Interviewer: The target is a Suppressor of fused-like domain-containing protein from Bacillaceae. Its sequence, possibly one domain of the protein, is: MSNFTKDEELIIHKAIDVFGQKDRIEDYSDERKKHGIHVVACENHPRQDVTAYATLGGHQCPTGYTVGGIPLRIEIVGACHEEFGIYSAILANCIFHMMKSHVSIFPGAIYKDVIAVLDDSFHMQHILLIPPFLWDNFSTIELSDKKVAFLQAVPISENERAFALEYGVDSLLSRFDAEQVNVFNLERRSVV
The binder is a 64-residue minibinder, and its starting sequence is: MRRSTIDDEDAPWSYRDVLEGFPGEDPRILRRARELLRDFPLEDLEEARRGFRIAVILVRRARR

This is the structural model for those sequences.
Amino acid sequence: MSNFTKDEELIIHKAIDVFGQKDRIEDYSDERKKHGIHVVACENHPRQDVTAYATLGGHQCPTGYTVGGIPLRIEIVGACHEEFGIYSAILANCIFHMMKSHVSIFPGAIYKDVIAVLDDSFHMQHILLIPPFLWDNFSTIELSDKKVAFLQAVPISENERAFALEYGVDSLLSRFDAEQVNVFNLERRSVV
Amino acid sequence: MRRSTIDDEDAPWSYRDVLEGFPGEDPRILRRARELLRDFPLEDLEEARRGFRIAVILVRRARR
């Protein structure tokens, strides 16, 4: 419990500031690379029967980019109905995906199959990364030698991924808004 | 090769160029969208405009 680095403690403090509390921390490891990351969980946030999560591990992954001369790192946040506990593992898998591949870390990035490789029974197979929209206070934080920005992980289907590739992520998000998509529901239907 | 944030004065594209794609949009929505993207380095004007369209949609939804 008290084995967190100074950087991890700063990210934990940010998550507590945004979520209101920290109910537990879950541990994940990438067996091949023997790296461990954590995921902070806050139950009944932002509403009852939803759990919010923030990763502690993306800050260790160099992106190759700087902002004002300071290295940029990414942590991933999100929320899902409490019955979908696998969502925590999905977020961790996004971080491991980022560590082992040269993938985009920018708003609108789609991480293919990060859900499907864990459980292929879900219609939602991929993760779309966008600015955190469930919260208005997930601003970038400064650690001792790097900046951490936050992206929100939104589960999407293969049809939605294909639509976004052809027509743009902004067009997909307009469809989400028009149909009032429940982003907390891993078993939701595709909008396209 | 070098990406620039939306607030970078030395970028080869400007925030004004991004805004040309949003004529008549509420300035409060534009300001919030800029805040959402502030620290994400962007490759060129096309990526900046796409990111800004994403951010504007998210801010509009939250405002309702």

Designer: The structures are modelled, and each binding effect is a prediction from scoring those modelled interfaces; nothing here is measured.

Interviewer: The first candidate is Thr5Phe/Arg32His. What do the old side chains touch, and how does the pair fare?

Designer: Thr5, in a binder loop, packs against the target's Val67. Arg32, on helix 2, only grazes the target's Asp136. The predicted effect is neutral, so the starting design remains the best design so far. Phe5 covers Thr66 as well as Val67, while His32 has no steady contact. The extra aromatic surface probably adds little here.

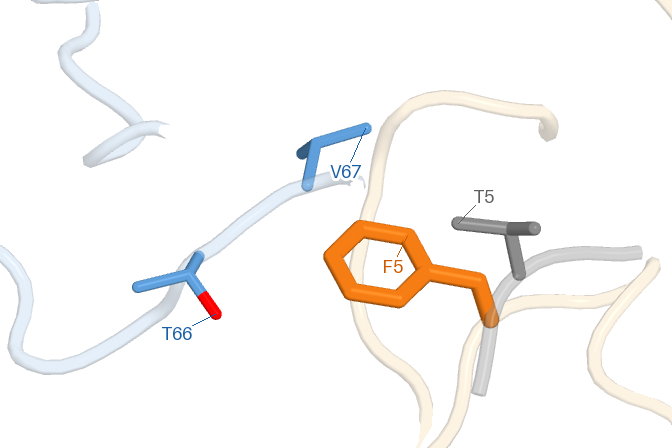
Close-up of Thr5Phe, with the old side chain gray, the new one orange and the target's Thr66 and Val67 blue. These views use one predicted model apiece and draw its polar contacts as dashes; only those that persist from model to model count as bonds in the text.

Interviewer: Next is Phe40Tyr/Ile54Ser, one swap in a loop and one on helix 3.

Designer: Phe40 packs against the target's Pro107, Ala149 and Leu151, and Ile54 against its Val169, Asp170 and Leu173. This candidate is expected to be a much weaker binder and is dropped. Tyr40 keeps all its predecessor's packing and adds a hydrogen bond to the backbone of Phe150. Ser54 only brushes the three residues that Ile54 covered. Losing that greasy surface is a likely cause, though the swaps aren't tested apart.

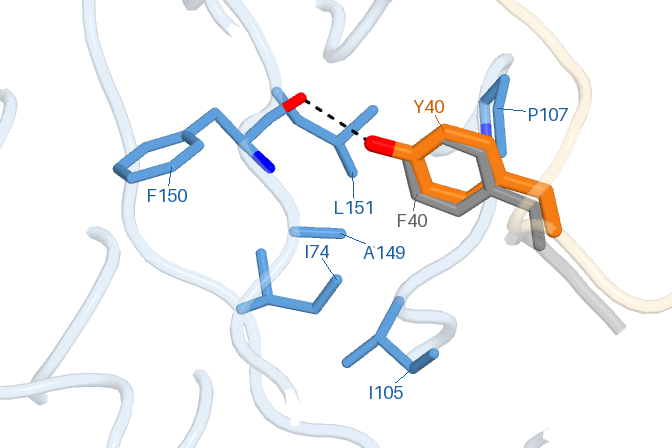
Close-up of Phe40Tyr beside the target's Pro107, Ala149, Phe150 and Leu151.

Interviewer: Then Leu37Gln/Arg61Gln, which puts glutamine on helix 2 and on helix 3.

Designer: Leu37 packs against the target's Pro107, while Arg61 lightly touches Phe176, Asp177 and Val181. The pair is predicted to impair binding severely, and the start stays in place. Gln37 loses steady contact, whereas Gln61 packs on Asp177. Elsewhere, binder Asp39 loses its salt bridge with the target's Lys147. Trading a greasy side chain for a polar one beside a proline may hurt, but the contacts don't fully explain so large a drop.

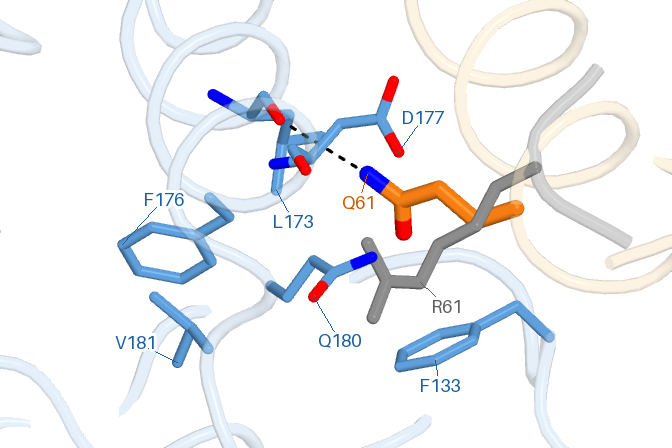
Close-up of Arg61Gln near the target's Phe176, Asp177 and Val181.

Interviewer: What about Arg50Leu/Arg64His?

Designer: Arg50, on helix 3, has no steady contact. Arg64, in the loop near the chain's end, forms a salt bridge with the target's Asp177. Predicted affinity is about level with the best design so far, which is kept. Leu50 now packs on the target's Phe106 and Asp170, but His64 makes no steady contact. The new packing may offset the lost charge pair.

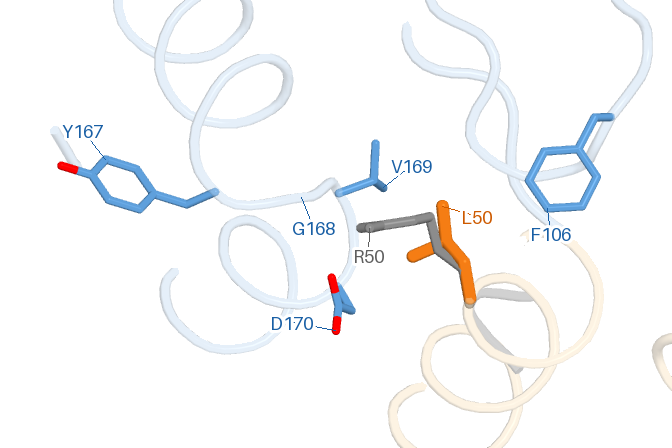
Close-up of Arg50Leu near the target's Phe106 and Asp170.

Interviewer: Leu36His/Ile54Met follows. Position 54 again, this time with methionine.

Designer: Leu36, on helix 2, packs on the target's Pro131, and Ile54 sits against Val169, Asp170 and Leu173. In silico, the candidate neither outperforms nor underperforms the start, which stays. His36 packs on Pro131 and Pro132. Met54 reaches Pro107, Gly108 and Pro131 and keeps Leu173, but gives up Val169 and Asp170. That looks like an exchange of contacts rather than a gain.

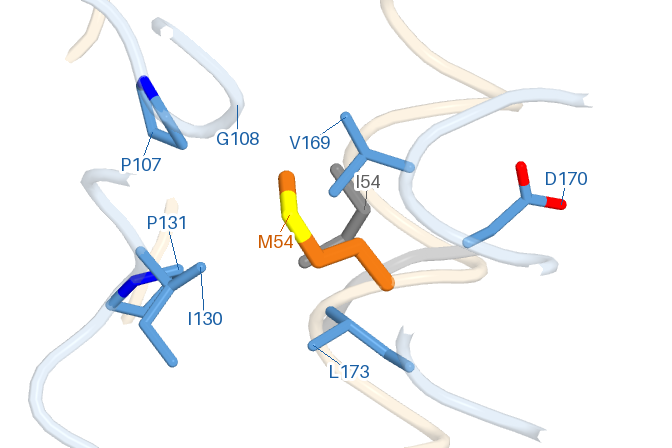
Close-up of Ile54Met with the target's Pro107, Gly108, Pro131 and Leu173.

Interviewer: Now two charge reversals: Arg3Asp/Arg53Glu.

Designer: Arg3, in the first loop, hydrogen-bonds to the target's Tyr65 and packs on Tyr65 and Phe106. Arg53, on helix 3, packs on Asp170 and forms a salt bridge with it. The predicted effect is strongly negative, so this goes no further. Asp3 finds new partners, with hydrogen bonds to Thr66 and to the backbone of Val67, Gly68 and Gly69. Glu53, however, sits close to Asp170, and repulsion between like charges probably contributes.

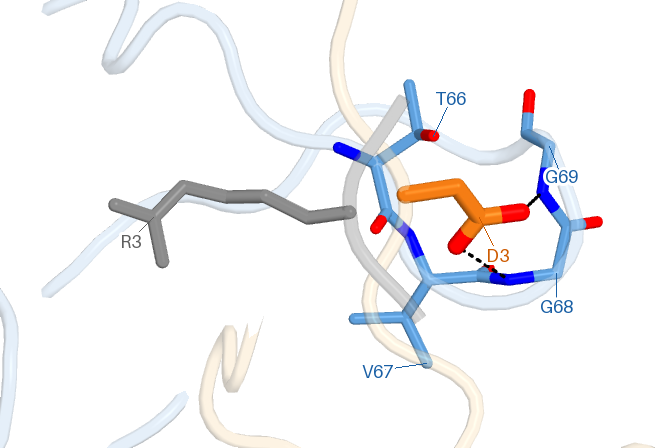
Close-up of Arg3Asp by the target's Thr66, Val67, Gly68 and Gly69, with the old binder laid onto the new pose.

Interviewer: Asp39Phe/Glu47Tyr brings in two aromatics. What do they replace?

Designer: Loop residue Asp39 hydrogen-bonds to the target's Thr140 and forms a salt bridge with Lys147, while Glu47, on helix 3, just touches Phe106. The candidate underperforms by a wide margin in silico, leaving the start as the best design so far. The model doesn't settle on a trustworthy pose, so there are no new contacts to interpret. Phe39 can't replace the charge of Asp39, which may matter.

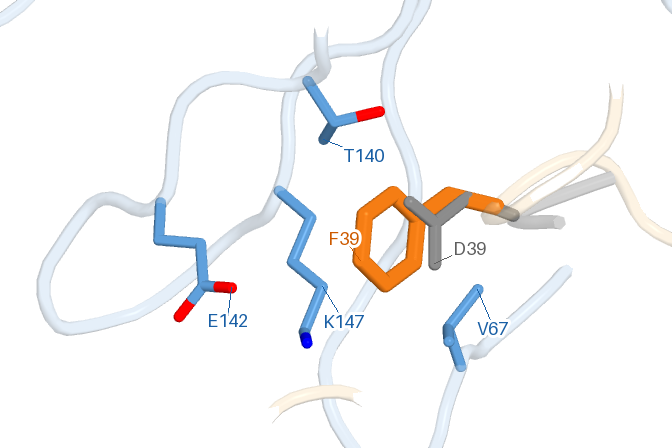
Close-up of Asp39Phe with the target's Thr140 and Lys147.

Interviewer: Arg3Val/Arg50Glu returns to two positions we have seen.

Designer: Arg3 has the Tyr65 hydrogen bond and packs on Tyr65 and Phe106; Arg50 has no steady partner. Predicted affinity is lower, and the start is retained. Val3 still packs on Tyr65 but no longer on Phe106, and Glu50 only skims Val169. Met1 gains backbone hydrogen bonds to the target's Gly64 and Thr66, evidently without making up the difference. The shorter, uncharged side chain at position 3 is a plausible weakness.

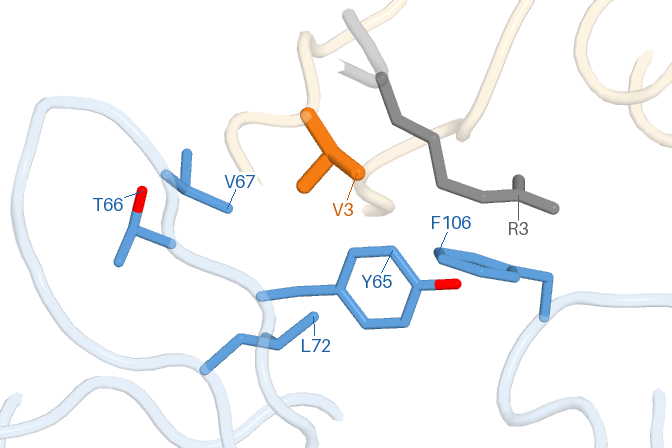
Close-up of Arg3Val near the target's Tyr65 and Phe106.

Interviewer: And if position 3 is large again? The candidate is Arg3Phe/Asp39Val.

Designer: The old Arg3 has those same Tyr65 and Phe106 contacts, and Asp39 its Thr140 hydrogen bond and Lys147 salt bridge. The pair is expected to be a weaker binder, so nothing changes. Phe3 still packs on both aromatics, and Val39 still packs on Thr140. What disappears is the polar bonding at both positions, a likely reason for the loss.

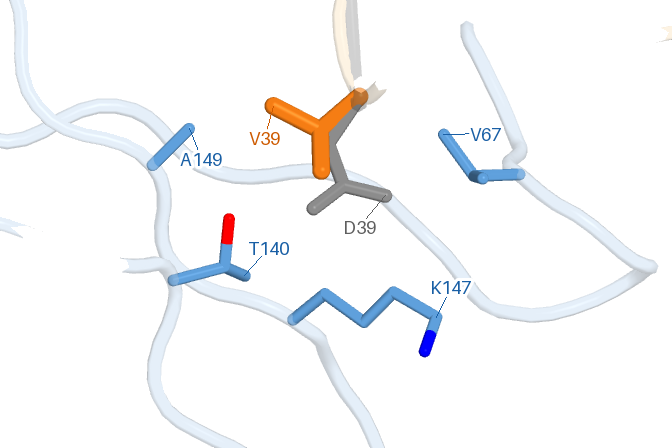
Close-up of Asp39Val with the target's Thr140 and Lys147.

Interviewer: Next, Leu19Ala/Ile54Met. Where is residue 19?

Designer: It is on helix 1, without steady target contact. Ile54 packs on the target's Val169, Asp170 and Leu173. This candidate is predicted to improve binding and becomes the best design so far. Ala19 also stays clear of the target. Met54 keeps all three old contacts and adds Pro107 and Gly108, so its longer, flexible side chain may help. Still, the same swap gave no gain beside His36, and Leu19Ala isn't tested alone.

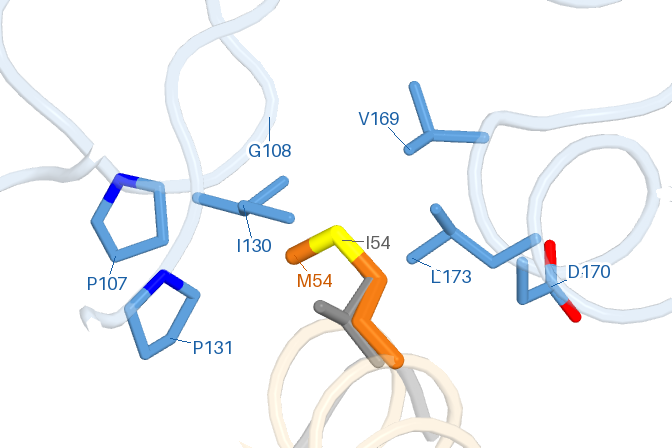
Close-up of Ile54Met with the target's Pro107, Gly108, Val169, Asp170 and Leu173.

Interviewer: On that new background comes Arg16Glu/Gly51Lys.

Designer: Neither Arg16, on helix 1, nor Gly51, on helix 3, has a steady target contact. The candidate outperforms its parent in silico and is carried forward. Glu16 remains without a partner. Lys51 packs on the target's Pro107 and hydrogen-bonds to its backbone, a contact that glycine, with no side chain, couldn't make. That probably helps, although Arg16Glu may contribute too.

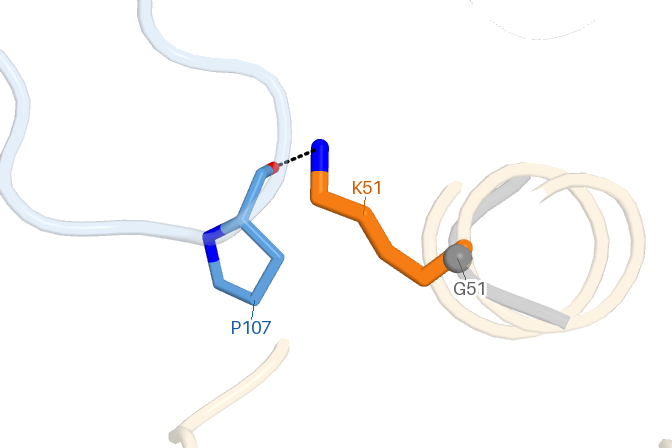
Close-up of Gly51Lys at the target's Pro107.

Interviewer: Val59Ala/Arg61Leu stays on helix 3. What is there beforehand?

Designer: Val59 has no steady target contact, and Arg61 hydrogen-bonds to the backbone of the target's Val181. Predicted affinity is higher, so this becomes the best design so far. Leu61 packs on Phe133 and Asp177, neighboring Ala62 now packs on Phe133, and Arg64 packs on Gln180. Ala59 makes no steady contact. Greasy packing on Phe133 is a reasonable explanation, with the share due to Val59Ala unknown.

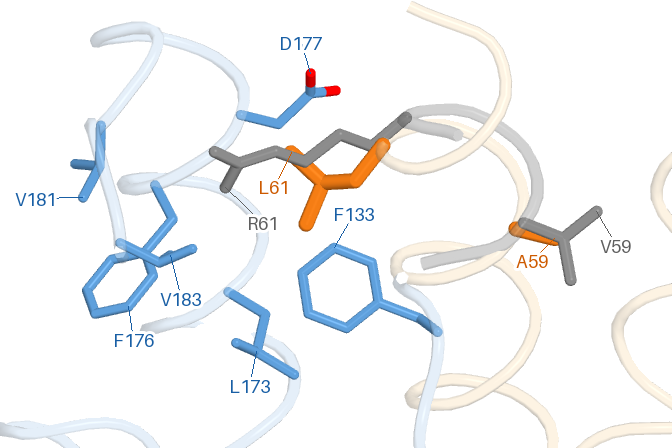
Close-up of Arg61Leu and Val59Ala near the target's Phe133, Asp177 and Val181.

Interviewer: Then Arg53Glu/Leu58Phe, also on helix 3.

Designer: Arg53 has its salt bridge with the target's Asp170, and Leu58 packs against Ile130, Pro131, Phe133 and Leu173. The pair is predicted to impair binding greatly, and it is set aside. No reliable pose emerges, so the new contacts can't be read. Placing a negative charge where Arg53 met Asp170 is one likely problem.

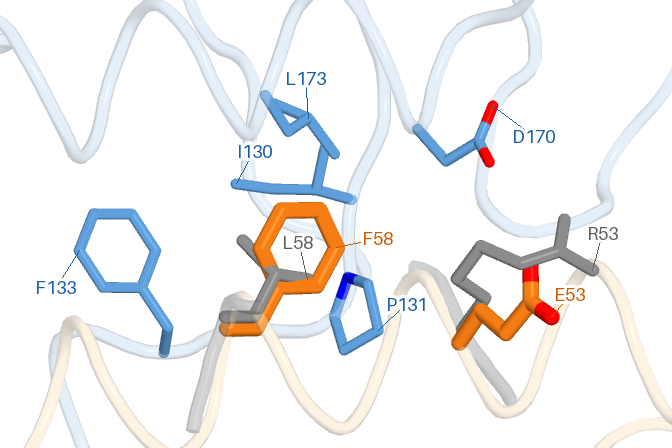
Close-up of Leu58Phe and Arg53Glu with the target's Ile130, Pro131, Phe133, Asp170 and Leu173.

Interviewer: Leu58Phe comes back with a different partner, as Arg3Ala/Leu58Phe.

Designer: Arg3 now packs on the target's Tyr65 and Phe106 without the earlier hydrogen bond, and Leu58 has the four contacts just described. Again the candidate is expected to be a far weaker binder, and its parent is kept. The pose is again too uncertain to interpret. Ala3 is much smaller than arginine and may leave those aromatics poorly covered, while phenylalanine may be too bulky at 58.

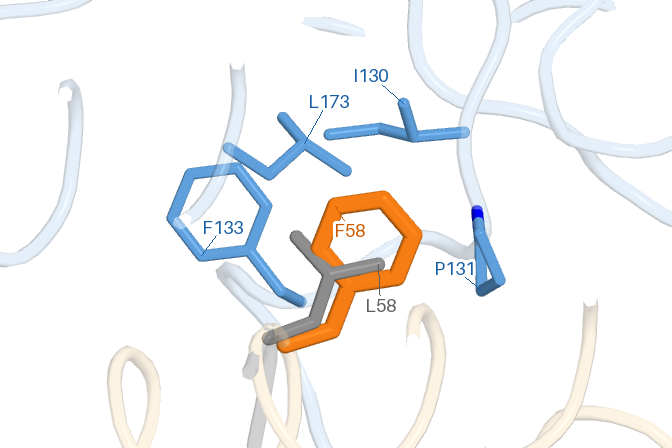
Close-up of Leu58Phe with the target's Ile130, Pro131, Phe133 and Leu173.

Interviewer: What about Arg3Pro/Leu37Lys?

Designer: Arg3 packs on Tyr65 and Phe106, as before, and Leu37 now only grazes the target's Pro107. The predicted effect is heavily negative, so the best design so far stands. Without a dependable pose, the contacts give no explanation. Proline does lack arginine's long, charged side chain, which may be part of it.

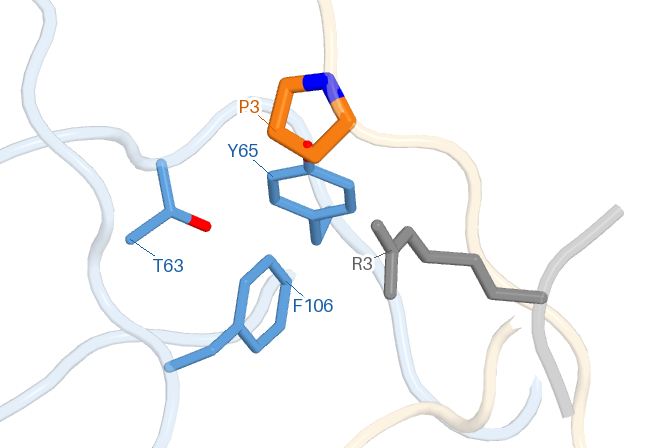
Close-up of Arg3Pro near the target's Tyr65 and Phe106, with the variant laid onto the earlier design's pose.

Interviewer: Arg32Lys/Arg53Ala is next: one charge kept, one removed.

Designer: In this background Arg32 hydrogen-bonds to the backbone of the target's Trp135 and packs on Asp136. Arg53 has the Asp170 salt bridge. Predicted affinity hardly moves, and the parent is kept. Lys32 preserves the Trp135 bond and forms a salt bridge with Asp136, while Ala53 scarcely meets Asp170. The charge pair gained may balance the one lost.

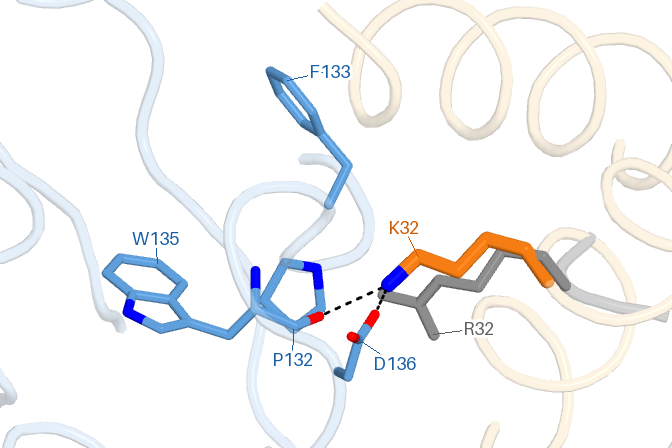
Close-up of Arg32Lys with the target's Trp135 and Asp136.

Interviewer: Now Leu36Phe/Leu58Phe, two larger side chains.

Designer: Leu36 packs on the target's Pro131 and Phe133, and Leu58 on Ile130, Pro131, Phe133 and Leu173. The candidate underperforms in silico and is not adopted. Phe36 gains ground, touching Pro107, Pro131, Pro132, Phe133 and Leu151. Phe58 keeps Ile130 and Phe133 and meets Gln152, but loses Pro131 and Leu173. The added bulk may be what disturbs position 58.

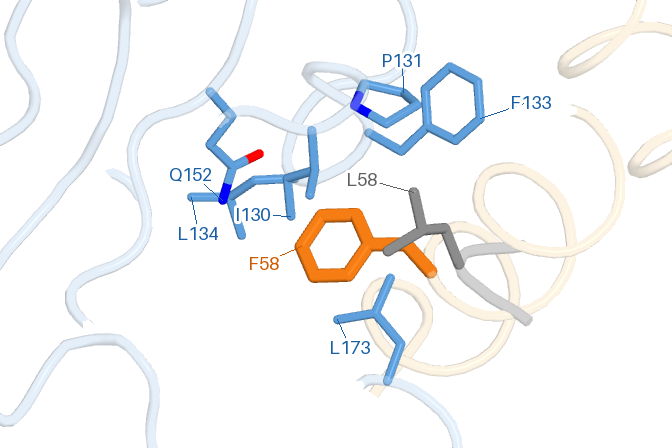
Close-up of Leu58Phe with the target's Ile130, Pro131, Phe133, Gln152 and Leu173.

Interviewer: And Arg3Glu/Met54Phe?

Designer: Arg3 packs on the target's Tyr65 and Phe106, and Met54 on Pro107, Val169 and Leu173. The pair is predicted to impair binding, so its parent survives. Phe54 keeps those contacts and adds Gly108 and Asp170. Glu3 barely meets Thr66, although neighboring Arg2 moves onto Tyr65 and Phe106. With packing at 54 intact, the loss of Arg3's contacts is the likelier weakness.

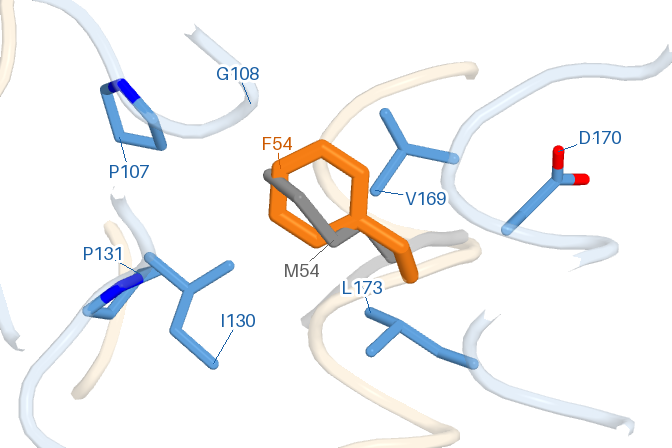
Close-up of Met54Phe with the target's Pro107, Gly108, Val169, Asp170 and Leu173.

Interviewer: So which design finishes on top?

Designer: The one that took shape with Val59Ala/Arg61Leu. It differs from the start by Arg16Glu, Leu19Ala, Gly51Lys, Ile54Met, Val59Ala and Arg61Leu, and its predicted affinity is much higher than the start's. Its sequence is: MRRSTIDDEDAPWSYEDVAEGFPGEDPRILRRARELLRDFPLEDLEEARRKFRMAVILARLARR

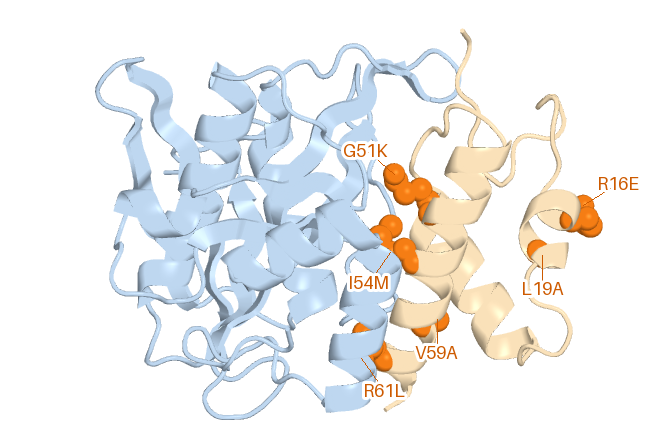
The whole final complex, with the target pale blue, the binder pale orange and the side chains that differ from the start shown as orange spheres.

Interviewer: What does this target want from a binder?

Designer: The predictions favor a greasy helix 3 with well-placed charges around it. Position 58 suits leucine, against Ile130, Pro131, Phe133 and Leu173; phenylalanine loses in all three pairings. Position 54 wants a sizable greasy side chain, with methionine in the best design and serine in a badly failing pair. Leucine at 61 packs on Phe133, and lysine at 51 serves Pro107.

Interviewer: And the charges and loops?

Designer: Arginine at 3 looks worth keeping beside Tyr65 and Phe106: all six replacements lose, though always alongside another swap. Aspartate at 39 suits Thr140, while Phe40 and Pro41 supply greasy loop contacts. At 53, arginine pairs with Asp170; alanine is tolerated in one pair, but glutamate is best avoided. A positive charge at 32 suits Asp136.

Interviewer: Where is there freedom, and where is caution due?

Designer: Positions 5 and 50 accept a greasy residue without predicted gain. At 37, both polar replacements fall in steeply losing pairs, even though leucine's own contact is slight, so I'd leave it alone. Since every candidate carries two swaps, these remain leanings about single positions, not proofs.